# A nanobody against an antibiotic biosynthesis monooxygenase

The target was an antibiotic biosynthesis monooxygenase from a Deltaproteobacteria bacterium, or possibly one domain of it: MIRVIIERKVASAMELAFHQATKRARIGAIAMDGYLGGETLRDVENHHHYIIISTWKSLGHWHQWLDSEERQQLDMELLPCLEEPESFTVTELV

The starting binder was a nanobody (VHH) of 121 residues: EVQLVESGGGLVQPGGSLRLSCAASGSLFGVVQVAWYRQAPGKGRELVAGILSDGRTVYADSVKGRFTISRDNAKNTLYLQMNSLRPEDTAVYYCAFVFEDVDTYSGYAYWGQGTLVTVSS

Here is the predicted structure of the unmutated complex.
């Protein structure tokens, strides 16, 4: 089991587009083999800073999601919404 | 570094057609996706059409069946054929060439300056 910590800085004019795209992508991720859950969190001191925790059975399942048509479409939809490239931190329980 | 120049915009009546071009110059090594975006007055920039890393195409629901994205690799040019244009298609259209940072799996992009499409009777 792995948890991917995703950080996104959302442009102020693009919050609606950001939420619409991520909602659609979550529907796609839920349908993927190995998806275990997700949470979307917003930094209380910076409302443009979002943290997503995405949980998967394995690193292989996460990579299959990244290569999917749905995830690639999300990347293209997010591009104008983000102030900088998103970041990933892939973690495991210790 | 990559520079992108869009062309082909203009004024057209509803039901008309336009073909947009995006000429890329510079090194395209590492390009993984190419796409057209649009920004209507008072709205955010949205994806119109894209070519995925494996060559498959995606389209916004509002343009499916009317718009066709294509590329000419010999000319380093991305195209958008727009048919059956509607007033709602009025926007500045931007092309983007997306590169992948292999260390972070995050993409970054170069953008053109945009070309205006106006659909009005």
């Amino acid at each position: 089991m792995i948890r991917v910590i995703i950080e996104r800085k959302v442009a102020s004019a693009m919050e609606l587009a950001f939420h619409q795209a991520t909602k659609r992508a979550r529907i796609g991720a839920i349908a993927m083999d190995g998806y275990l859950g997700g949470e979307t969190l917003r930094d209380v001191e910076n409302h443009h800073h979002y943290i997503i925790i995405s949980t998967w059975k394995s690193l292989g399942h996460w990579h299959q999601w990244l290569d999917s048509e749905e995830r690639q479409q999300l990347d293209m939809e997010l591009l104008p919404c983000l102030e900088e490239p998103e970041s990933f931190t892939v973690t495991e329980l210790v | 570094e990559v520079q992108l120049v869009e062309s082909g915009g203009g004024l057209v009546q509803p039901g008309g057609s336009l073909r947009l071009s995006c000429a890329a110059s510079g090194s395209l090594f590492g390009v993984v996706q190419v796409a057209w975006y649009r920004q209507a007055p008072g709205k955010g920039r949205e994806l119109v059409a894209g070519i995925l890393s494996d060559g498959r195409t995606v389209y916004a629901d509002s343009v499916k069946g009317r718009f066709t994205i294509s590329r000419d690799n010999a000319k380093n040019t991305l195209y958008l054929q727009m048919n059956s244009l509607r007033p709602e298609d009025t926007a500045v259209y931007y092309c983007a060439f997306v590169f992948e940072d292999v260390d972070t799996y995050s993409g970054y992009a170069y953008w053109g300056q945009g070309t205006l499409v106006t659909v009005s009777s």

The site on the target was mostly helical, taking in His63, Leu66, Asp67, Glu69, Gln72, Gln73, Asp75, Met76, Glu77, Leu79 and Pro80. Beside these lay the strand residues Ser87 and Phe88 and the loop residues Met14, Pro85 and Glu86. Numbering ran sequentially along each chain, with no antibody scheme.

Nothing was measured at the bench: all structures and effects on binding were computed. Each mutant was built on, and compared with, the best design so far, called the baseline. The first baseline was the starting nanobody, which could not be placed reliably on the target.

## The binder's CDR2 and CDR3 loops

After p.Gly50Arg + p.Ser53Leu + p.Thr104Gln, the modelled interface was plausibly less stable. The edits added a positive charge and a hydrophobic side chain to CDR2 and lengthened a polar one in CDR3. Neither design had a dependable position on the target, so contacts could not explain the result.

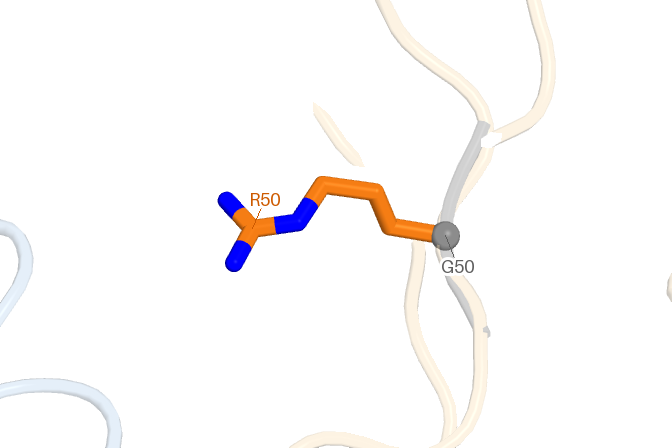
The p.Gly50Arg edit, with the old binder laid onto the new pose, the old side chain gray and the new one orange; target residues, blue in other close-ups, were too distant to draw. Only one of the repeated predictions is pictured each time, with dashes for its possible hydrogen bonds; the text follows the consensus of the predictions, so the two can differ.

Against the baseline, p.Ser53Gly + p.Val58Ser + p.Ala109Leu likely lost on predicted binding. This mutant trimmed side chains in CDR2 and enlarged one in CDR3. Its placement remained uncertain, leaving no structural account of the loss, and the starting design stayed as the baseline.

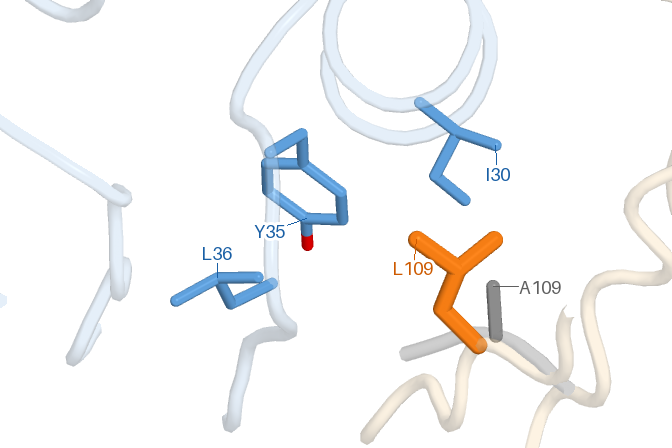
The p.Ala109Leu edit with target Ile30, Tyr35 and Leu36, the old binder laid onto the new pose.

Under p.Phe99Leu, the computed affinity moved downward. The edit exchanged an aromatic ring in CDR3 for a smaller, branched side chain. With no settled pose before or after, it was unclear whether the ring had served the interface or the shape of the loop.

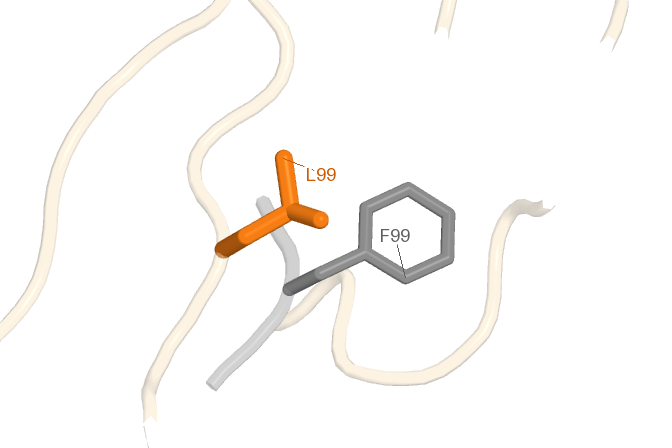
The p.Phe99Leu edit, with no target residue near enough to draw.

As a result of p.Arg56Ser + p.Val98Ile + p.Gly107Arg, a great deal of predicted affinity was gained. The nanobody now took up a well-defined position. In CDR3, Arg107 formed a salt bridge with target Asp75, and Ile98 rested against target Met76 and Leu79. In CDR2, Ser56 just grazed target Glu69.

A charge pair beside a hydrophobic contact could have fixed the binder's orientation, since burying nonpolar surface favors association while paired charges favor a particular alignment. The edits arrived together, however, so none could take the credit alone. All three were carried into the new baseline.

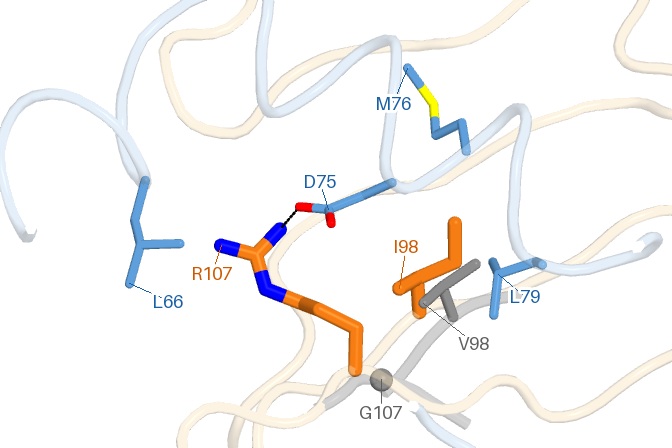
The p.Gly107Arg and p.Val98Ile edits with target Leu66, Asp75, Met76 and Leu79.

The modelled interface after p.Leu52Tyr was plausibly far less stable. Leu52 of CDR2 had nestled against target Glu69, Gln72 and Met76, and with tyrosine there the binder no longer had a reliable pose. The longer, rigid ring probably did not fit the space that leucine had occupied on the helix.

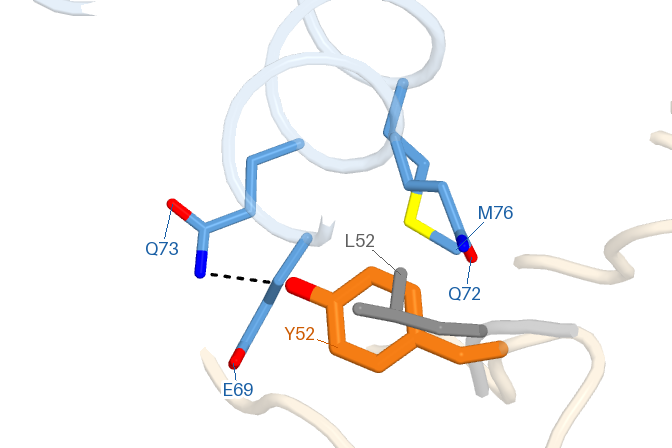
The p.Leu52Tyr edit with target Glu69, Gln72, Gln73 and Met76.

Compared with the baseline, p.Gly50Asn + p.Tyr105Gly + p.Arg107Ser likely lost heavily on predicted binding. In CDR3, Tyr105 had lain against target Trp62, His63, Leu66 and Phe88 and hydrogen-bonded to His63, while Arg107 had paired with target Asp75. Gly50 of CDR2 had only brushed target Met76.

The mutant could not be placed with confidence. Stripping both an aromatic ring and a salt bridge from CDR3 was a reasonable explanation, although their effects could not be separated from each other or from that of the new asparagine.

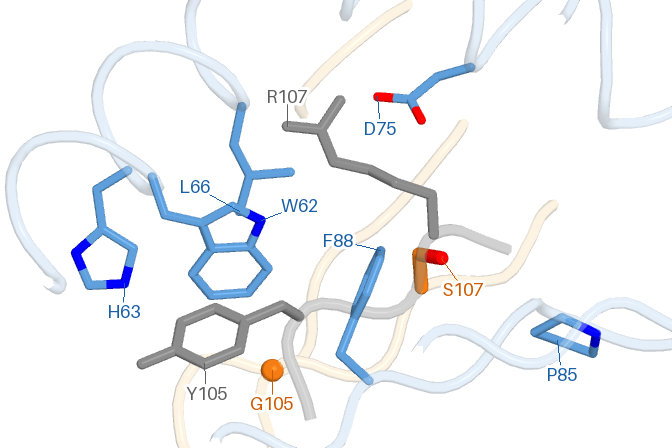
The p.Tyr105Gly and p.Arg107Ser edits, laid onto the earlier design's pose, with target Trp62, His63, Leu66, Asp75, Pro85 and Phe88.

## CDR2 and the target's Glu69

With p.Asp54Tyr, the expected affinity moved upward. Binder Asp54 had held its negative charge close to that of target Glu69, whereas the neutral Tyr54 made only glancing contact with target Asp67 and Gln72. Elsewhere, binder Gln33 traded a hydrogen bond to the backbone of target Gln72 for packing against that residue. Binder Tyr105 lost its contact with target Trp62 and its hydrogen bond to His63.

Because the new ring touched so little, relief of charge repulsion seemed the likeliest source of the gain. This mutant became the baseline.

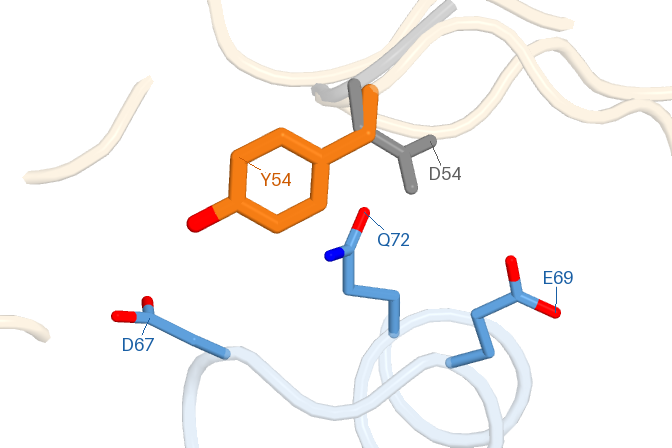
The p.Asp54Tyr edit with target Asp67, Glu69 and Gln72.

Through p.Ser56Asp, predicted affinity toward the target was lost. In the current baseline, binder Ser56 hydrogen-bonded to target Glu69, and aspartate replaced that bond with a close approach of like charges. Binder Gln33 and Tyr105 returned to their earlier contacts, apparently without making up the difference. The edit seemed to recreate the repulsion just removed at position 54.

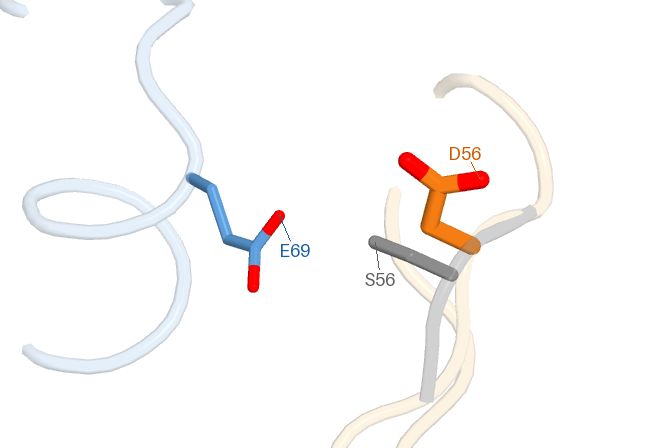
The p.Ser56Asp edit with target Glu69.

After p.Leu52Ile, the computed interface was plausibly as stable as before. Binder Ile52 kept leucine's contacts with target Glu69 and Gln72 but no longer reached Met76. Among other shifts, binder Val58 came to rest on target Glu69, while binder Ser56 lost its hydrogen bond to that residue. An aliphatic side chain of the same size thus appeared acceptable where tyrosine had not been. The baseline kept Leu52.

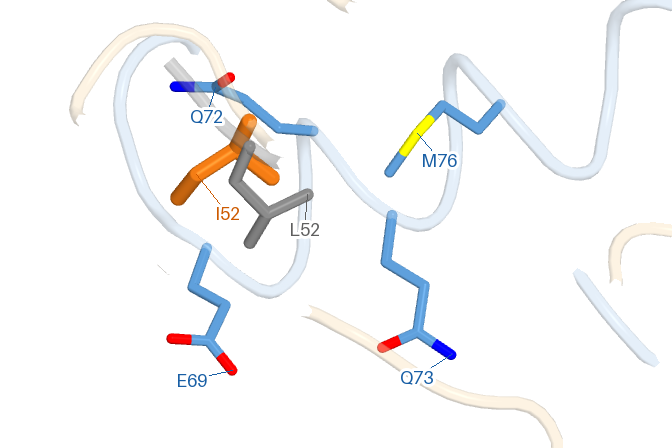
The p.Leu52Ile edit with target Glu69, Gln72, Gln73 and Met76.

Set against the baseline, p.Ser56Leu likely lost on modelled binding. Binder Leu56 leaned on target Glu69 but had no hydroxyl with which to bond to it. Binder Trp111 gained contact with target Leu79, and binder Gln33 switched back to bonding with the backbone of target Gln72. Taken with the aspartate mutant, this suggested that position 56 suited a small, neutral hydrogen-bond donor, and serine stayed.

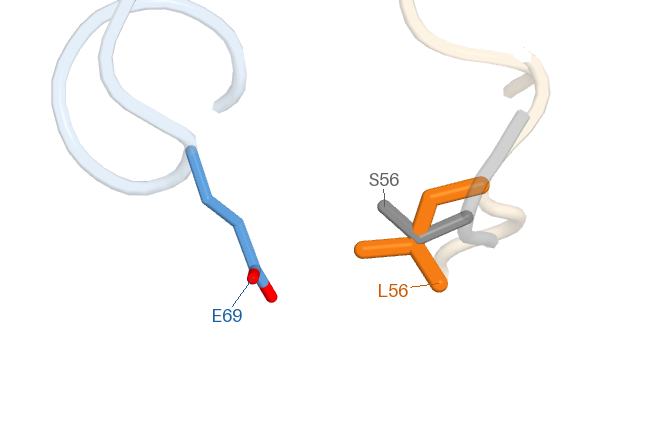
The p.Ser56Leu edit with target Glu69.

## Around the target's Asp75 and Asp67

Under p.Arg107Asp, the predicted affinity moved sharply downward. Arg107 of CDR3 had both packed against target Asp75 and formed a salt bridge with it, whereas the mutant set one carboxylate beside another. Packing was also lost between binder Gln33 and target Gln72, and between binder Tyr105 and target His63.

This single edit supported an important role for the arginine. A charge reversal removes an attraction and adds a repulsion at once, though, so it may have overstated the worth of the salt bridge alone.

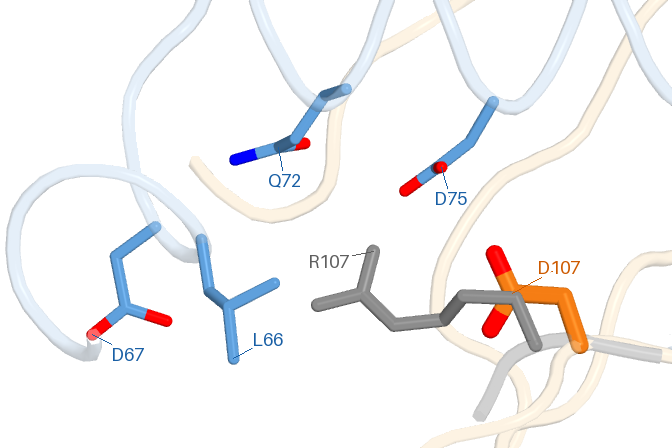
The p.Arg107Asp edit with target Leu66, Asp67, Gln72 and Asp75.

As a result of p.Tyr54Leu, computed affinity was neither gained nor lost. Tyr54 of CDR2 had skimmed target Asp67 and Gln72, and leucine made no consistent contact at all. The tie strengthened the inference that the earlier gain here had come from removing aspartate, with little owed to the ring. Tyr54 remained in the baseline.

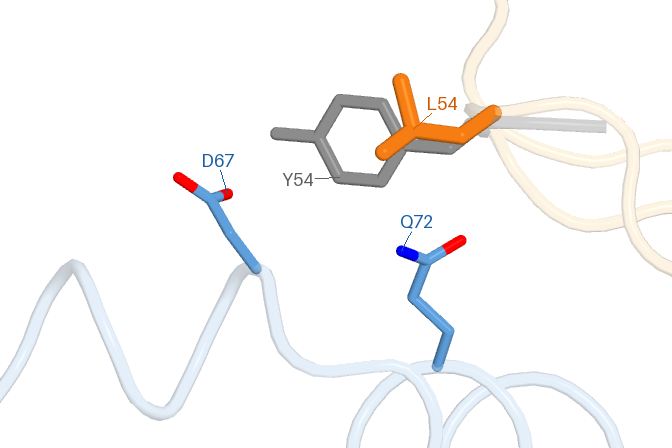
The p.Tyr54Leu edit with target Asp67 and Gln72.

The predicted interface after p.Glu100Arg was plausibly more stable. Glu100 of CDR3 had lacked a steady partner on the target, but arginine formed a salt bridge with target Asp67. The binder's framework Trp111 also settled against target Leu79. Turning a negative charge into a long, positive side chain probably suited this acidic surface, and the edit was carried forward.

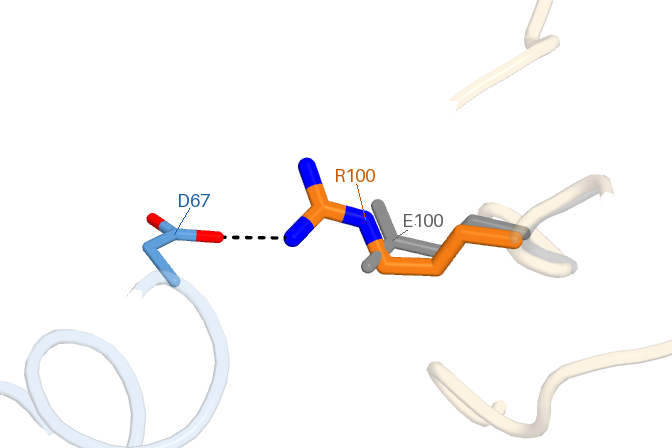
The p.Glu100Arg edit with target Asp67.

## CDR1, the target's strand and the helical face

Against this baseline, p.Val31Ile likely tied on predicted binding. Neither valine nor isoleucine at this CDR1 position made lasting contact with the target, so the extra carbon presumably had nothing to act on. Val31 was retained.

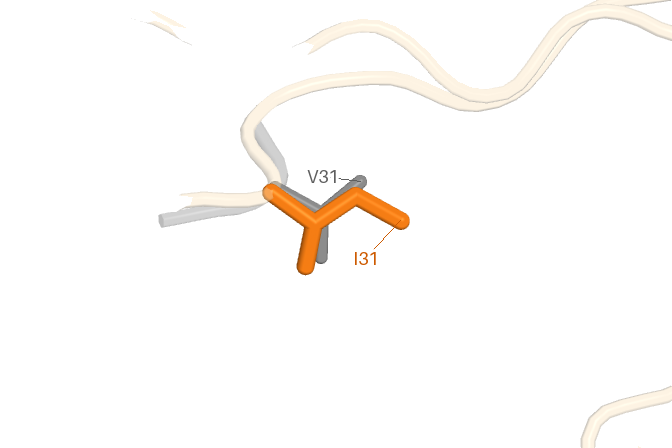
The p.Val31Ile edit, with no target residue close enough to show.

Under p.Leu28Ile + p.Val32Ile + p.Ser106Asp, the modelled affinity fell. In CDR1, position 28 had no steady target contact in either form, and Ile32 gave up valine's faint contact with target Gln72. In CDR3, Ser106 had hydrogen-bonded to the backbone of target Glu86, a residue that Asp106 scarcely reached. Losing that bond while adding negative charge may have caused the decline, but the CDR1 edits could have contributed.

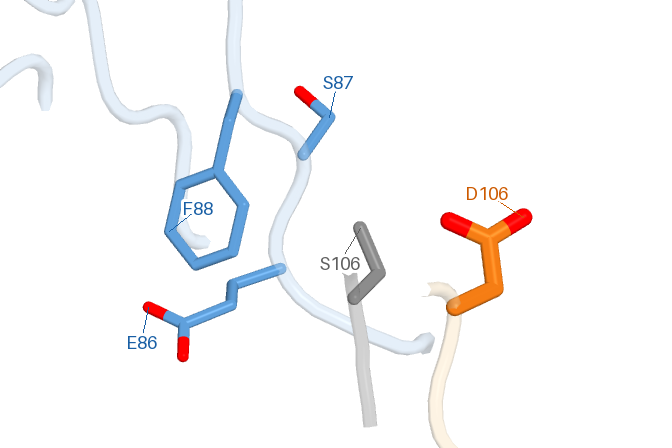
The p.Ser106Asp edit with target Glu86, Ser87 and Phe88.

With p.Gly50Phe + p.Leu52Ala + p.Ser106Thr, expected affinity was lost. In CDR2, Phe50 spread over target Gln72, Gln73 and Met76, where glycine had hardly made contact. Ala52, however, surrendered leucine's packing and only grazed target Gln72. In CDR3, Thr106 lay against target Pro85 in place of serine's bond to the Glu86 backbone, and binder Trp111 lost its contact with target Leu79.

The new packing apparently did not repay what was given up, though no single edit could be blamed. The baseline was unchanged.

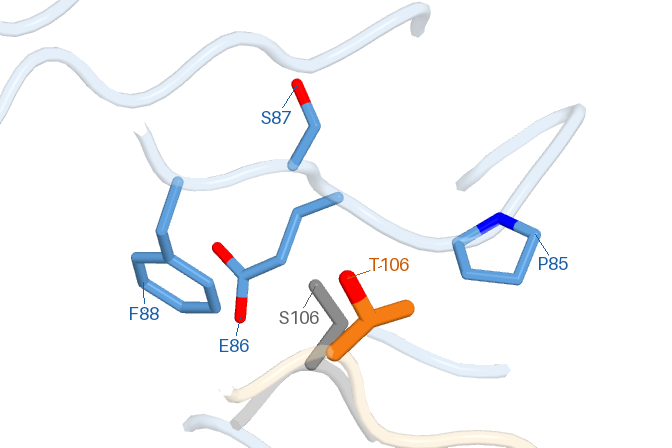
The p.Ser106Thr edit with target Pro85, Glu86, Ser87 and Phe88.

After p.Ile98Glu, the modelled interface was plausibly about as stable as before. Ile98 of CDR3 had contacted target Met76 and Leu79, and glutamate kept only Leu79, perhaps through the nonpolar stem of its side chain. The contacts did not explain why an added charge and reduced packing were tolerated. The baseline kept Ile98.

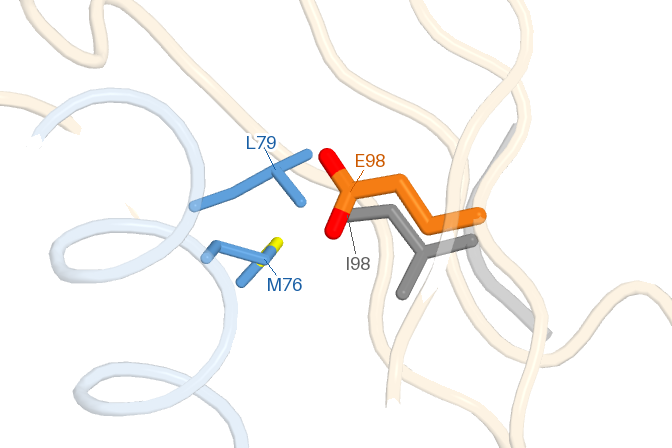
The p.Ile98Glu edit with target Met76 and Leu79.

## The whole interface

The best design overall carried p.Asp54Tyr + p.Arg56Ser + p.Val98Ile + p.Glu100Arg + p.Gly107Arg. It had a confidently modelled interface and was predicted to bind far better than the starting nanobody.

Its sequence was: EVQLVESGGGLVQPGGSLRLSCAASGSLFGVVQVAWYRQAPGKGRELVAGILSYGSTVYADSVKGRFTISRDNAKNTLYLQMNSLRPEDTAVYYCAFIFRDVDTYSRYAYWGQGTLVTVSS

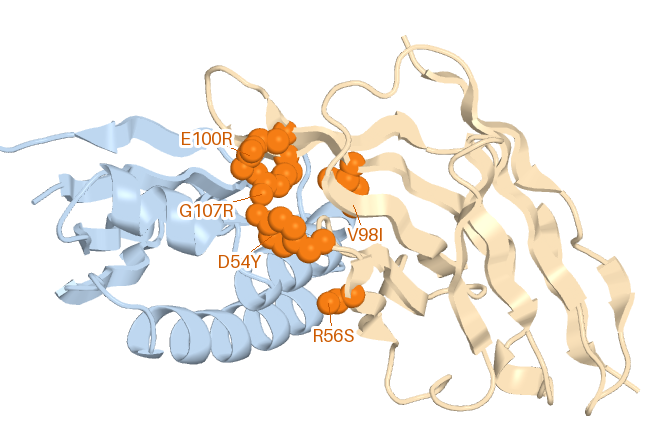
The whole final complex, with the target pale blue, the binder pale orange and the side chains that differed from the start as orange spheres.

The predictions favored a binder that complemented the target's acidic helical surface: arginines at binder positions 107 and 100 for target Asp75 and Asp67, and a small hydrogen-bond donor at 56 for target Glu69. At binder position 54, uncharged tyrosine and leucine served about equally.

For packing, they favored a medium-sized aliphatic side chain at binder position 52. Target Met76, Leu79 and Pro80 formed a hydrophobic patch covered by the binder's Ile98 and Ala109 and its framework Tyr37, Arg45, Leu47 and Trp111, although position 98 also accepted glutamate. The favored design kept the aromatic Tyr105 against target His63, Leu66 and Phe88, the small Ser106 bonded to the backbone of target Glu86, and the polar Gln33 and Ser53 bonded to target Gln72. None of these last four binder positions was tested alone.

The predictions disfavored aspartate at binder positions 54, 56 and 107, where it faced a target carboxylate, as well as a bulky tyrosine at 52 and leucine in place of the hydrogen-bonding serine at 56.